A minibinder against a YokE-like PH domain

A phenylalanine, set in a loop just after a pair of prolines, was the most distinctive residue of this site. It belonged to our target, a YokE-like PH domain-containing protein from Bacilli.

Here was the target sequence: MNKINVEITVIGEYSTFDGLVSEAEKLPKTSRNHYMKVLDLIKKEAKNEKFYYLSTGAFKGTTFGYLFFTDTKVILIEVKPPFGKLKTHVYEYKNYDEVDYDMTNALGITNNMIYFNKSGLFGSKKDRVTHISSPNFMEIYEFVKMYIK

And here was the starting minibinder, 74 residues long: SQSLYGFSEAEQAKIKAEAEKFYPDFKKEYKANGGDIDAALTIMRDKIMATGKYSPAEADRMLVDLEKMLEEEQ

Co-folded model of the target and the binder:
């Protein structure tokens, strides 16, 4: 596969919460109402933060969600079937001491993953976000790595 | 806007072209469901995902284009 290019995005550009709301208001009604529910949950977690990357990914490899990357945390808004109920998962960078990545392709599905690791006296902690769909995956990984270790 | 779903302008153009292929089926589901856009989009998301050709992100972004096409036609 020789035609895939990785685009590099300028580090430091970001959206504000109000900026995200303004963009979501441009969506057609049904899509807008859905995304506004996602933003209601983001408001609770990160109203005053800067959003450097937006993406999608999977919780535990199976459940689709929206990803929001700030300079302190990754927020995953999981869309739970059957009625699309939303659940918030927060991965604060300060809770981890190592970040790693993996890039695989299985059955024609690209699976870009970030692993959040913490070593502790009573065992290790490992969290992950999988199936990250951004064309700027490596840039996102390097951004997160700046805040972990 | 690309930033909400993480796609570039070029990727959004490709996604729109793919969504156009599903628009006849979407209109059929819309009519079959009595004009319930939410029900029709839910069915279309399942159909798009069932092809195995699109990520969840691409599928959800395609639904935006399908809804826009319907609004513009009405």
């Amino acid at each position: 596969m020789n035609k895939i290019n990785v685009e590099i995005t300028v580090i430091g550009e970001y959206s504000t919460f109000d900026g995200l709301v303004s963009e979501a208001e441009k969506l057609p009604k049904t899509s807008r109402n859905h995304y506004m529910k996602v933003l209601d949950l983001i408001k609770k977690e990160a109203k005053n933060e800067k959003f450097y990357y937006l993406s999608t990914g999977a919780f535990k490899g199976t459940t689709f969600g929206y990803l929001f990357f700030t300079d302190t945390k990754v927020i995953l808004i999981e869309v739970k079937p059957p009625f699309g109920k939303l659940k918030t998962h927060v991965y604060e960078y300060k809770n981890y001491d190592e970040v790693d990545y993996d890039m695989t392709n299985a059955l024609g599905i690209t699976n870009n993953m970030i692993y959040f690791n913490k070593s502790g006296l009573f065992g290790s902690k490992k969290d992950r976000v999988t199936h990250i769909s951004s064309p700027n995956f490596m840039e996102i990984y390097e951004f997160v790595k700046m805040y972990i270790k | 806007s690309q930033s909400l779903y993480g796609f570039s302008e070029a990727e959004q153009a490709k996604i729109k072209a793919e969504a156009e292929k599903f628009y006849p089926d979407f209109k059929k589901e819309y009519k079959a469901n009595g004009g319930d856009i939410d029900a029709a989009l839910t069915i279309m998301r399942d159909k798009i995902m069932a092809t195995g050709k699109y990520s969840p992100a691409e599928a959800d972004r395609m639904l935006v284009d399908l809804e826009k096409m319907l609004e513009e036609e009405q």

Every complex I will describe was modeled, and every binding outcome was predicted from those models, not measured.

The phenylalanine was target F83. The site also included a helix beginning with K29, T30 and S31, just after P28, and strands bearing T56, F64 and Y66. The binder met this surface with its N-terminal loop and its helices, chiefly the second and third. Each design was compared with its parent, the best design up to that point.

We begin with S3→Y and E11→M, made together. In the starting binder, loop residue S3 grazed target L54, and E11, in the first helix, rested against target P135. The variant was predicted to be a far worse binder than the parent. It could not be placed on the target with confidence, so its contacts were unknown, and the loss could not be assigned to either substitution.

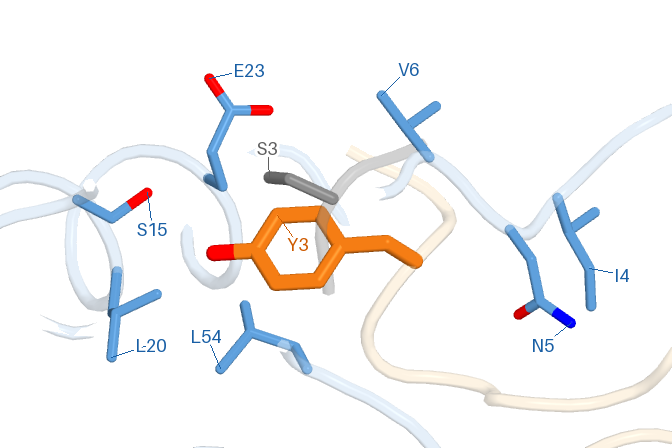
S3→Y near target L20, E23 and L54, with the old side chain in gray, the new one in orange and target residues in blue. Only one of the repeated predictions is pictured each time, with dashes for its possible hydrogen bonds; the text counts only contacts that most of the models share.

Y5→H changed a tyrosine in the binder's loop that lay against target Y66. Predicted engagement of the target waned sharply, and no reliable complex emerged. Histidine is smaller and more polar, and it probably could not reproduce the packing between the tyrosines.

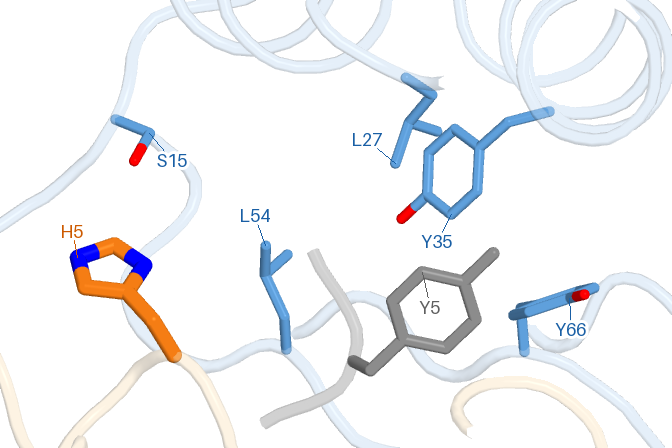
Y5→H with target Y35, L54 and Y66.

E67→Q and E71→R came together in the binder's third helix. E67 had packed against target P28 and T30, hydrogen bonding to the backbone of K29, T30 and S31 and to the T30 and S31 side chains. E71 had touched P28 and bonded to the K29 backbone. Our model estimated that the pair greatly diminished binding, and it offered no dependable pose. The first turn of a helix exposes backbone NH groups that welcome negative charge, so losing both carboxylates plausibly removed a cap from the target helix.

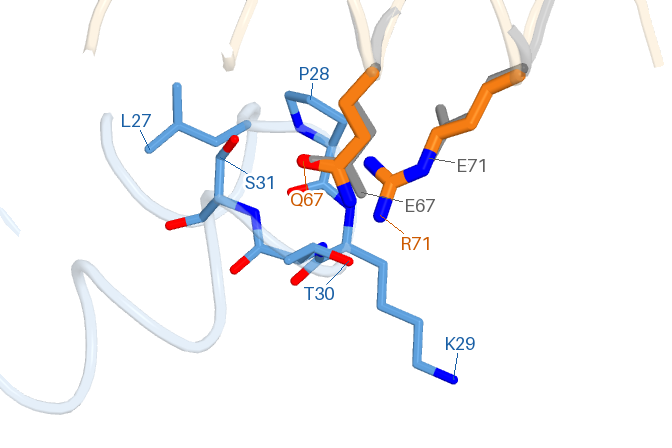
E67→Q and E71→R with target P28, K29, T30 and S31.

S3→F replaced the binder serine that brushed target L54, this time alone. It was predicted to be unfavorable for binding, and the binder's position was uncertain. Both designs with a ring here had lost ground, which suggested that bulk suited this loop position poorly, though the serine's faint contact explained little.

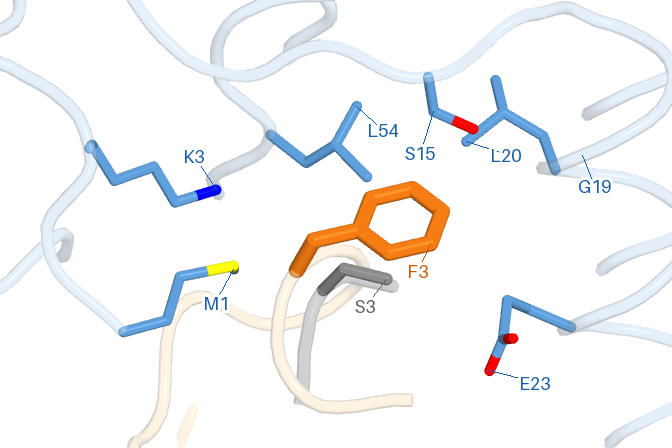
S3→F with target L20, E23 and L54.

E67→L put a hydrocarbon side chain where the binder's glutamate had bonded to target K29, T30 and S31. For predicted binding, it was very harmful. There was no trustworthy complex to inspect, but a leucine side chain cannot accept hydrogen bonds and would presumably leave the start of the target helix unsatisfied.

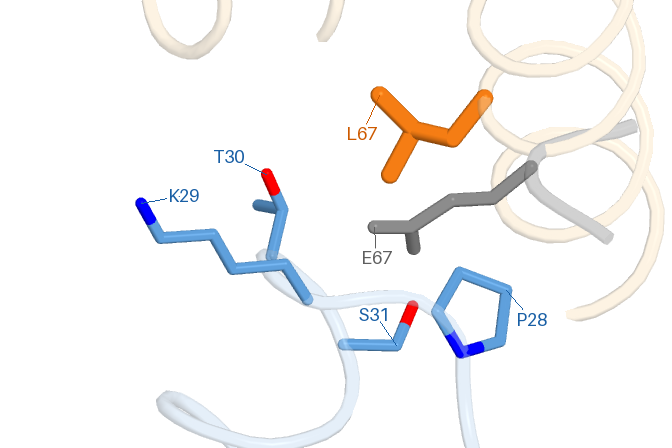
E67→L with target residues P28 through S31.

E67→Y exchanged that same glutamate, with its hold on the target helix, for an aromatic residue. The variant was expected to bind the target far worse than the parent, and its placement was unresolved. Tyrosine can hydrogen bond, but a neutral hydroxyl on a large ring was apparently no replacement for a carboxylate.

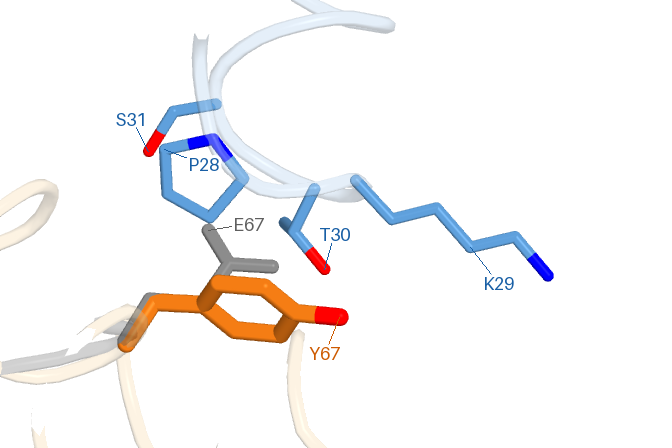
E67→Y with target residues P28 through S31.

The next design combined V64→L and E67→S. Binder V64 had sat against target L27 and P28, a helical turn from E67 and its hydrogen bonds. Modeled engagement fell steeply, with no convincing arrangement of the chains. Serine was probably too short, as well as uncharged, and the effect of the leucine could not be separated out.

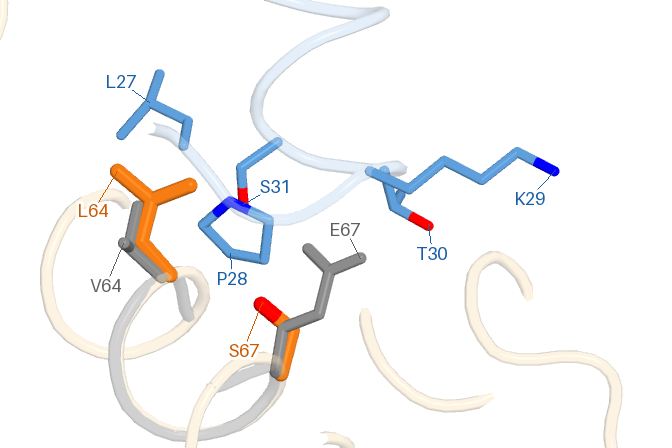
V64→L and E67→S with target residues L27 through S31.

L4→N and I37→N made two hydrophobic binder positions polar. Loop residue L4 had nestled among target E23, A24, L27 and Y35, with a backbone hydrogen bond to Y35, while I37, in the second helix, only skimmed target T30. Our model estimated a large drop in binding and could not settle on a pose. Losing the leucine's nonpolar packing seemed the likelier cause, although this design did not isolate it.

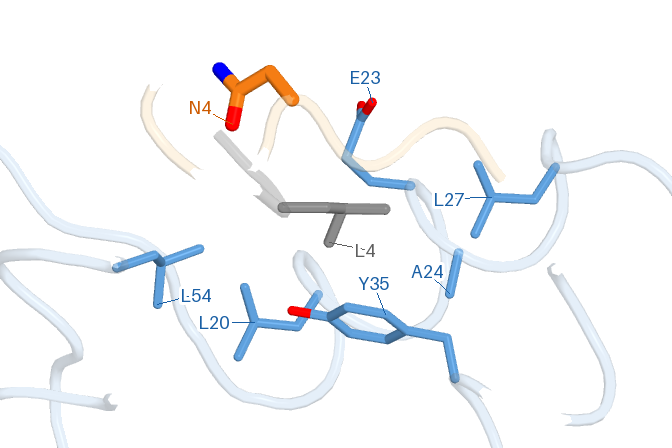
L4→N among target E23, A24, L27 and Y35.

L4→W put a much larger side chain at the binder position lodged among target E23, A24, L27 and Y35. It was predicted to be strongly unfavorable, and no new contacts could be trusted. Taken with the asparagine design, this suggested a niche that needed hydrophobic character at about the size of leucine.

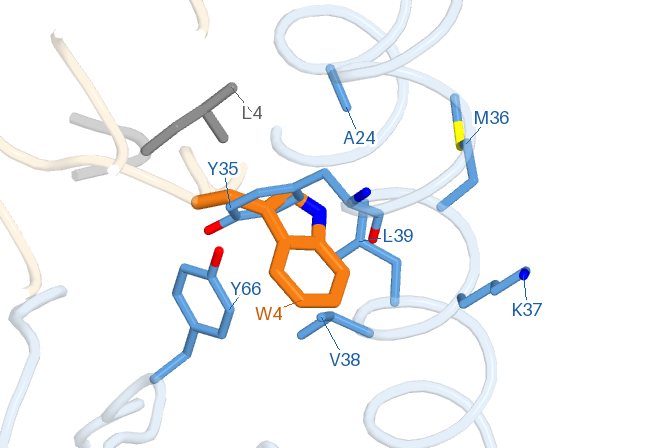
L4→W with target A24, Y35 and Y66.

E67→D shortened the binder side chain that bonded to target K29, T30 and S31, while keeping its charge. For computed binding, this was severely harmful, and the complex was again ill defined. Charge alone evidently did not suffice. The carboxylate probably needed glutamate's extra methylene to reach the helix.

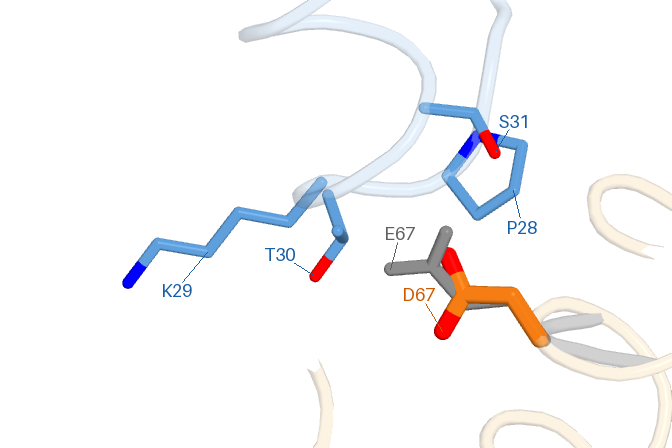
E67→D with target residues P28 through S31.

E71→L removed the binder glutamate that lay against target P28 and bonded to the K29 backbone. The variant was predicted to be a much poorer binder than the parent, which was still the starting design. No firm pose was available. Leucine could in principle cover a proline, so the missing hydrogen bond or charge was the more likely problem.

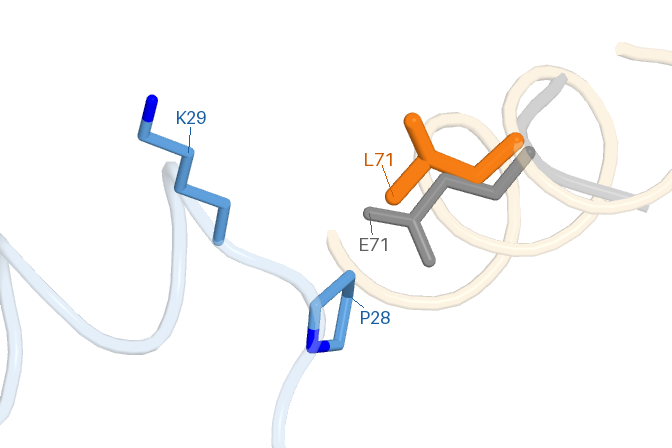
E71→L beside target P28 and K29.

D38→E lengthened an aspartate in the binder's second helix that had hydrogen bonded to target T30. Predicted engagement intensified greatly, and this design became the parent. In place of that bond, E38 packed against both T30 and F83. Elsewhere, binder R45 gained contact with target P82, while binder P56 lost its packing against target F64. The longer side chain seemed to let the second helix span the gap between the target's helix and its phenylalanine loop.

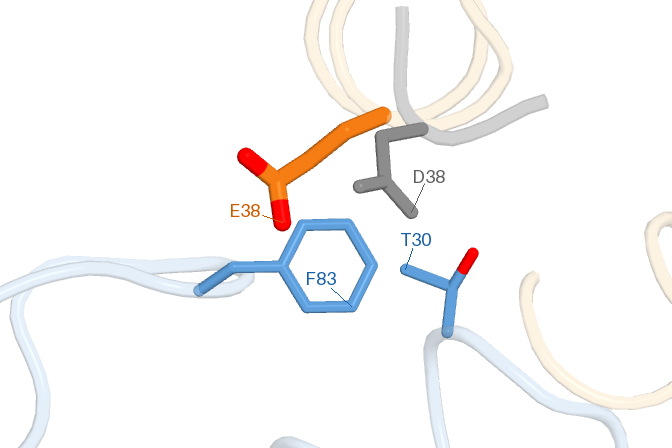
D38→E with target T30 and F83.

Q2→W and S8→M were then made in the binder's loop. Q2 had lightly touched target T9, V10, Y52, Y53 and L54, and S8 had just reached target P135. Our model estimated that the pair diminished binding. W2 packed against target Y14 and made a backbone hydrogen bond to it, M8 found no lasting partner, and binder P56 returned to target F64. The added contacts did not explain the decline.

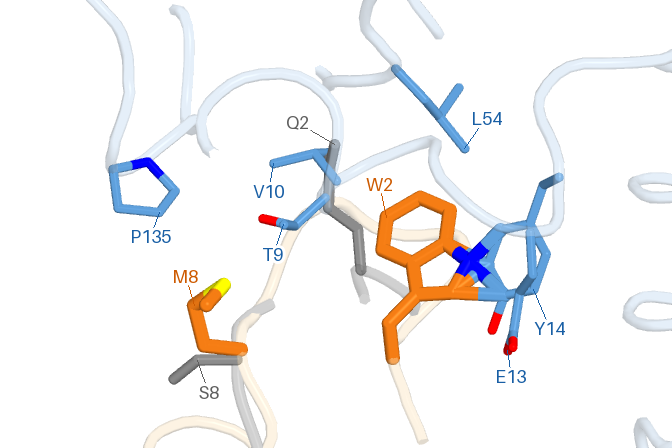
Q2→W and S8→M with target T9, V10, Y14, L54 and P135.

I37→A trimmed the binder isoleucine that had only glancing contact with target T30. It was predicted to be favorable for binding and was carried forward. A37 was just as marginal at T30, and binder E67 lost its bond to the side chain of target S31, so the contacts gave no clear reason. Alanine's preference for helices may have helped.

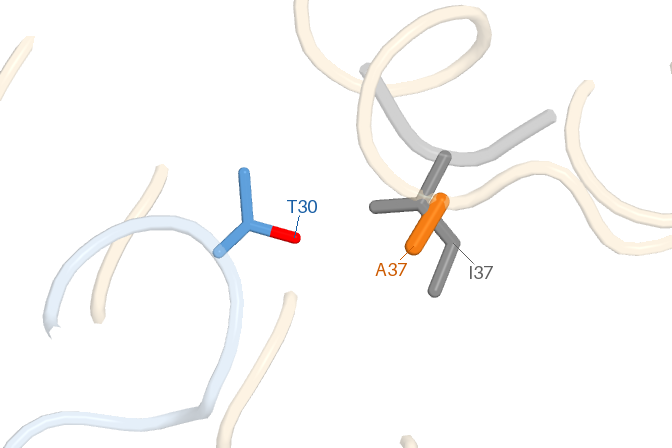
I37→A beside target T30.

R45→Y and D60→M changed the binder's second and third helices. In the parent, R45 lay against target P81 and P82, and D60 scarcely reached P82. For predicted binding, the pair was beneficial, and this design became the parent. Y45 kept the proline contacts, and M60 packed against target F64 and P82. Binder Y5 also gained a hydrogen bond to target Y66, and binder L63 met target F83. Trading charges for a ring and a flexible nonpolar chain likely suited this greasy patch, though neither substitution could be credited alone.

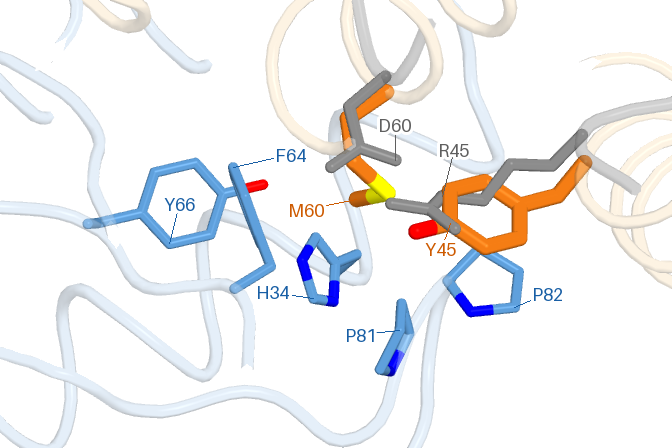
R45→Y and D60→M with target F64, Y66, P81 and P82.

M60→F replaced the binder methionine resting on target F64 and P82. The variant was predicted to be a worse binder than the parent. F60 kept those partners and added target P81, but the bond between binder Y5 and target Y66 disappeared. A rigid ring may have shifted the neighboring interface where methionine could adapt to it.

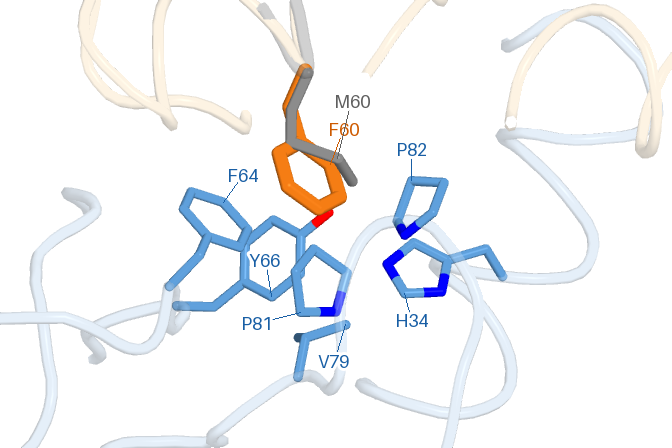
M60→F with target F64, Y66, P81 and P82.

Y5→Q and G6→H altered neighbors in the binder's loop. In this parent, Y5 packed against target T56 and Y66, hydrogen bonded to Y66, and made backbone bonds to target T56 and S133. G6 lightly brushed target L54, S55 and S133 through P135. Predicted engagement waned. Q5 held no consistent contact, H6 bonded to the backbone of target L54, and binder F7 lost its packing against target S133. As with Y5→H, losing the tyrosine was a plausible cause, although replacing a flexible glycine could also have contributed.

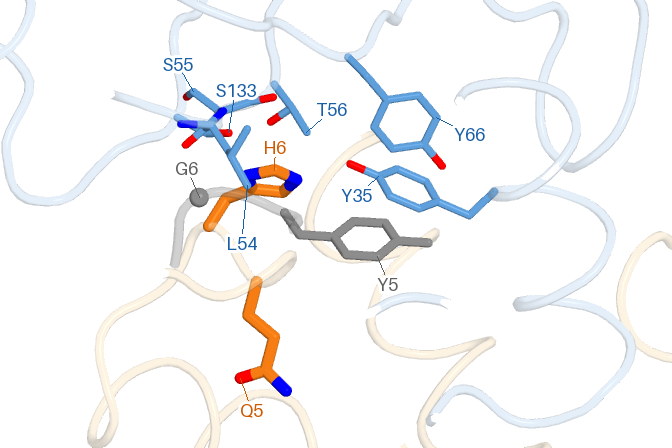
Y5→Q and G6→H with target L54, T56, Y66 and S133.

The best design overall therefore carried I37→A, D38→E, R45→Y and D60→M. It was predicted to bind far better than the start, and its interface was modeled with confidence.

Its sequence was: SQSLYGFSEAEQAKIKAEAEKFYPDFKKEYKANGGDAEAALTIMYDKIMATGKYSPAEAMRMLVDLEKMLEEEQ

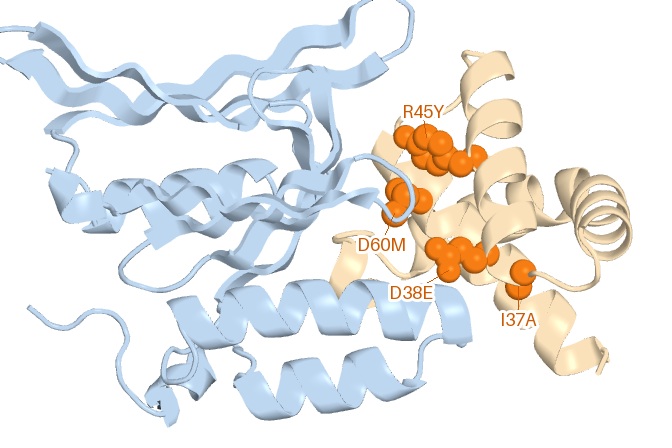
The whole final complex, with the target in pale blue, the binder in pale orange and the side chains that differ from the start as orange spheres.

So what did this target want from a binder? The predictions favored glutamates at binder positions 67 and 71, facing the backbone where the target helix begins at K29. In the binder's loop, they favored leucine at 4, against target L27 and Y35, and tyrosine at 5, against target T56 and Y66. They preferred a glutamate at 38, long enough to touch both target T30 and F83, with a small alanine beside it at 37. Over target F64, P81 and P82, they favored tyrosine at 45 and methionine at 60, tested as a pair.

The same predictions argued against shortening or neutralizing binder E67, giving up the acid at 71, replacing Y5, or putting bulky rings at 3, 4 or 60. A polar residue at 4 was also suspect. Extra contacts alone were no guarantee, and the favored side chains were those that appeared to match their part of the target in both chemistry and reach.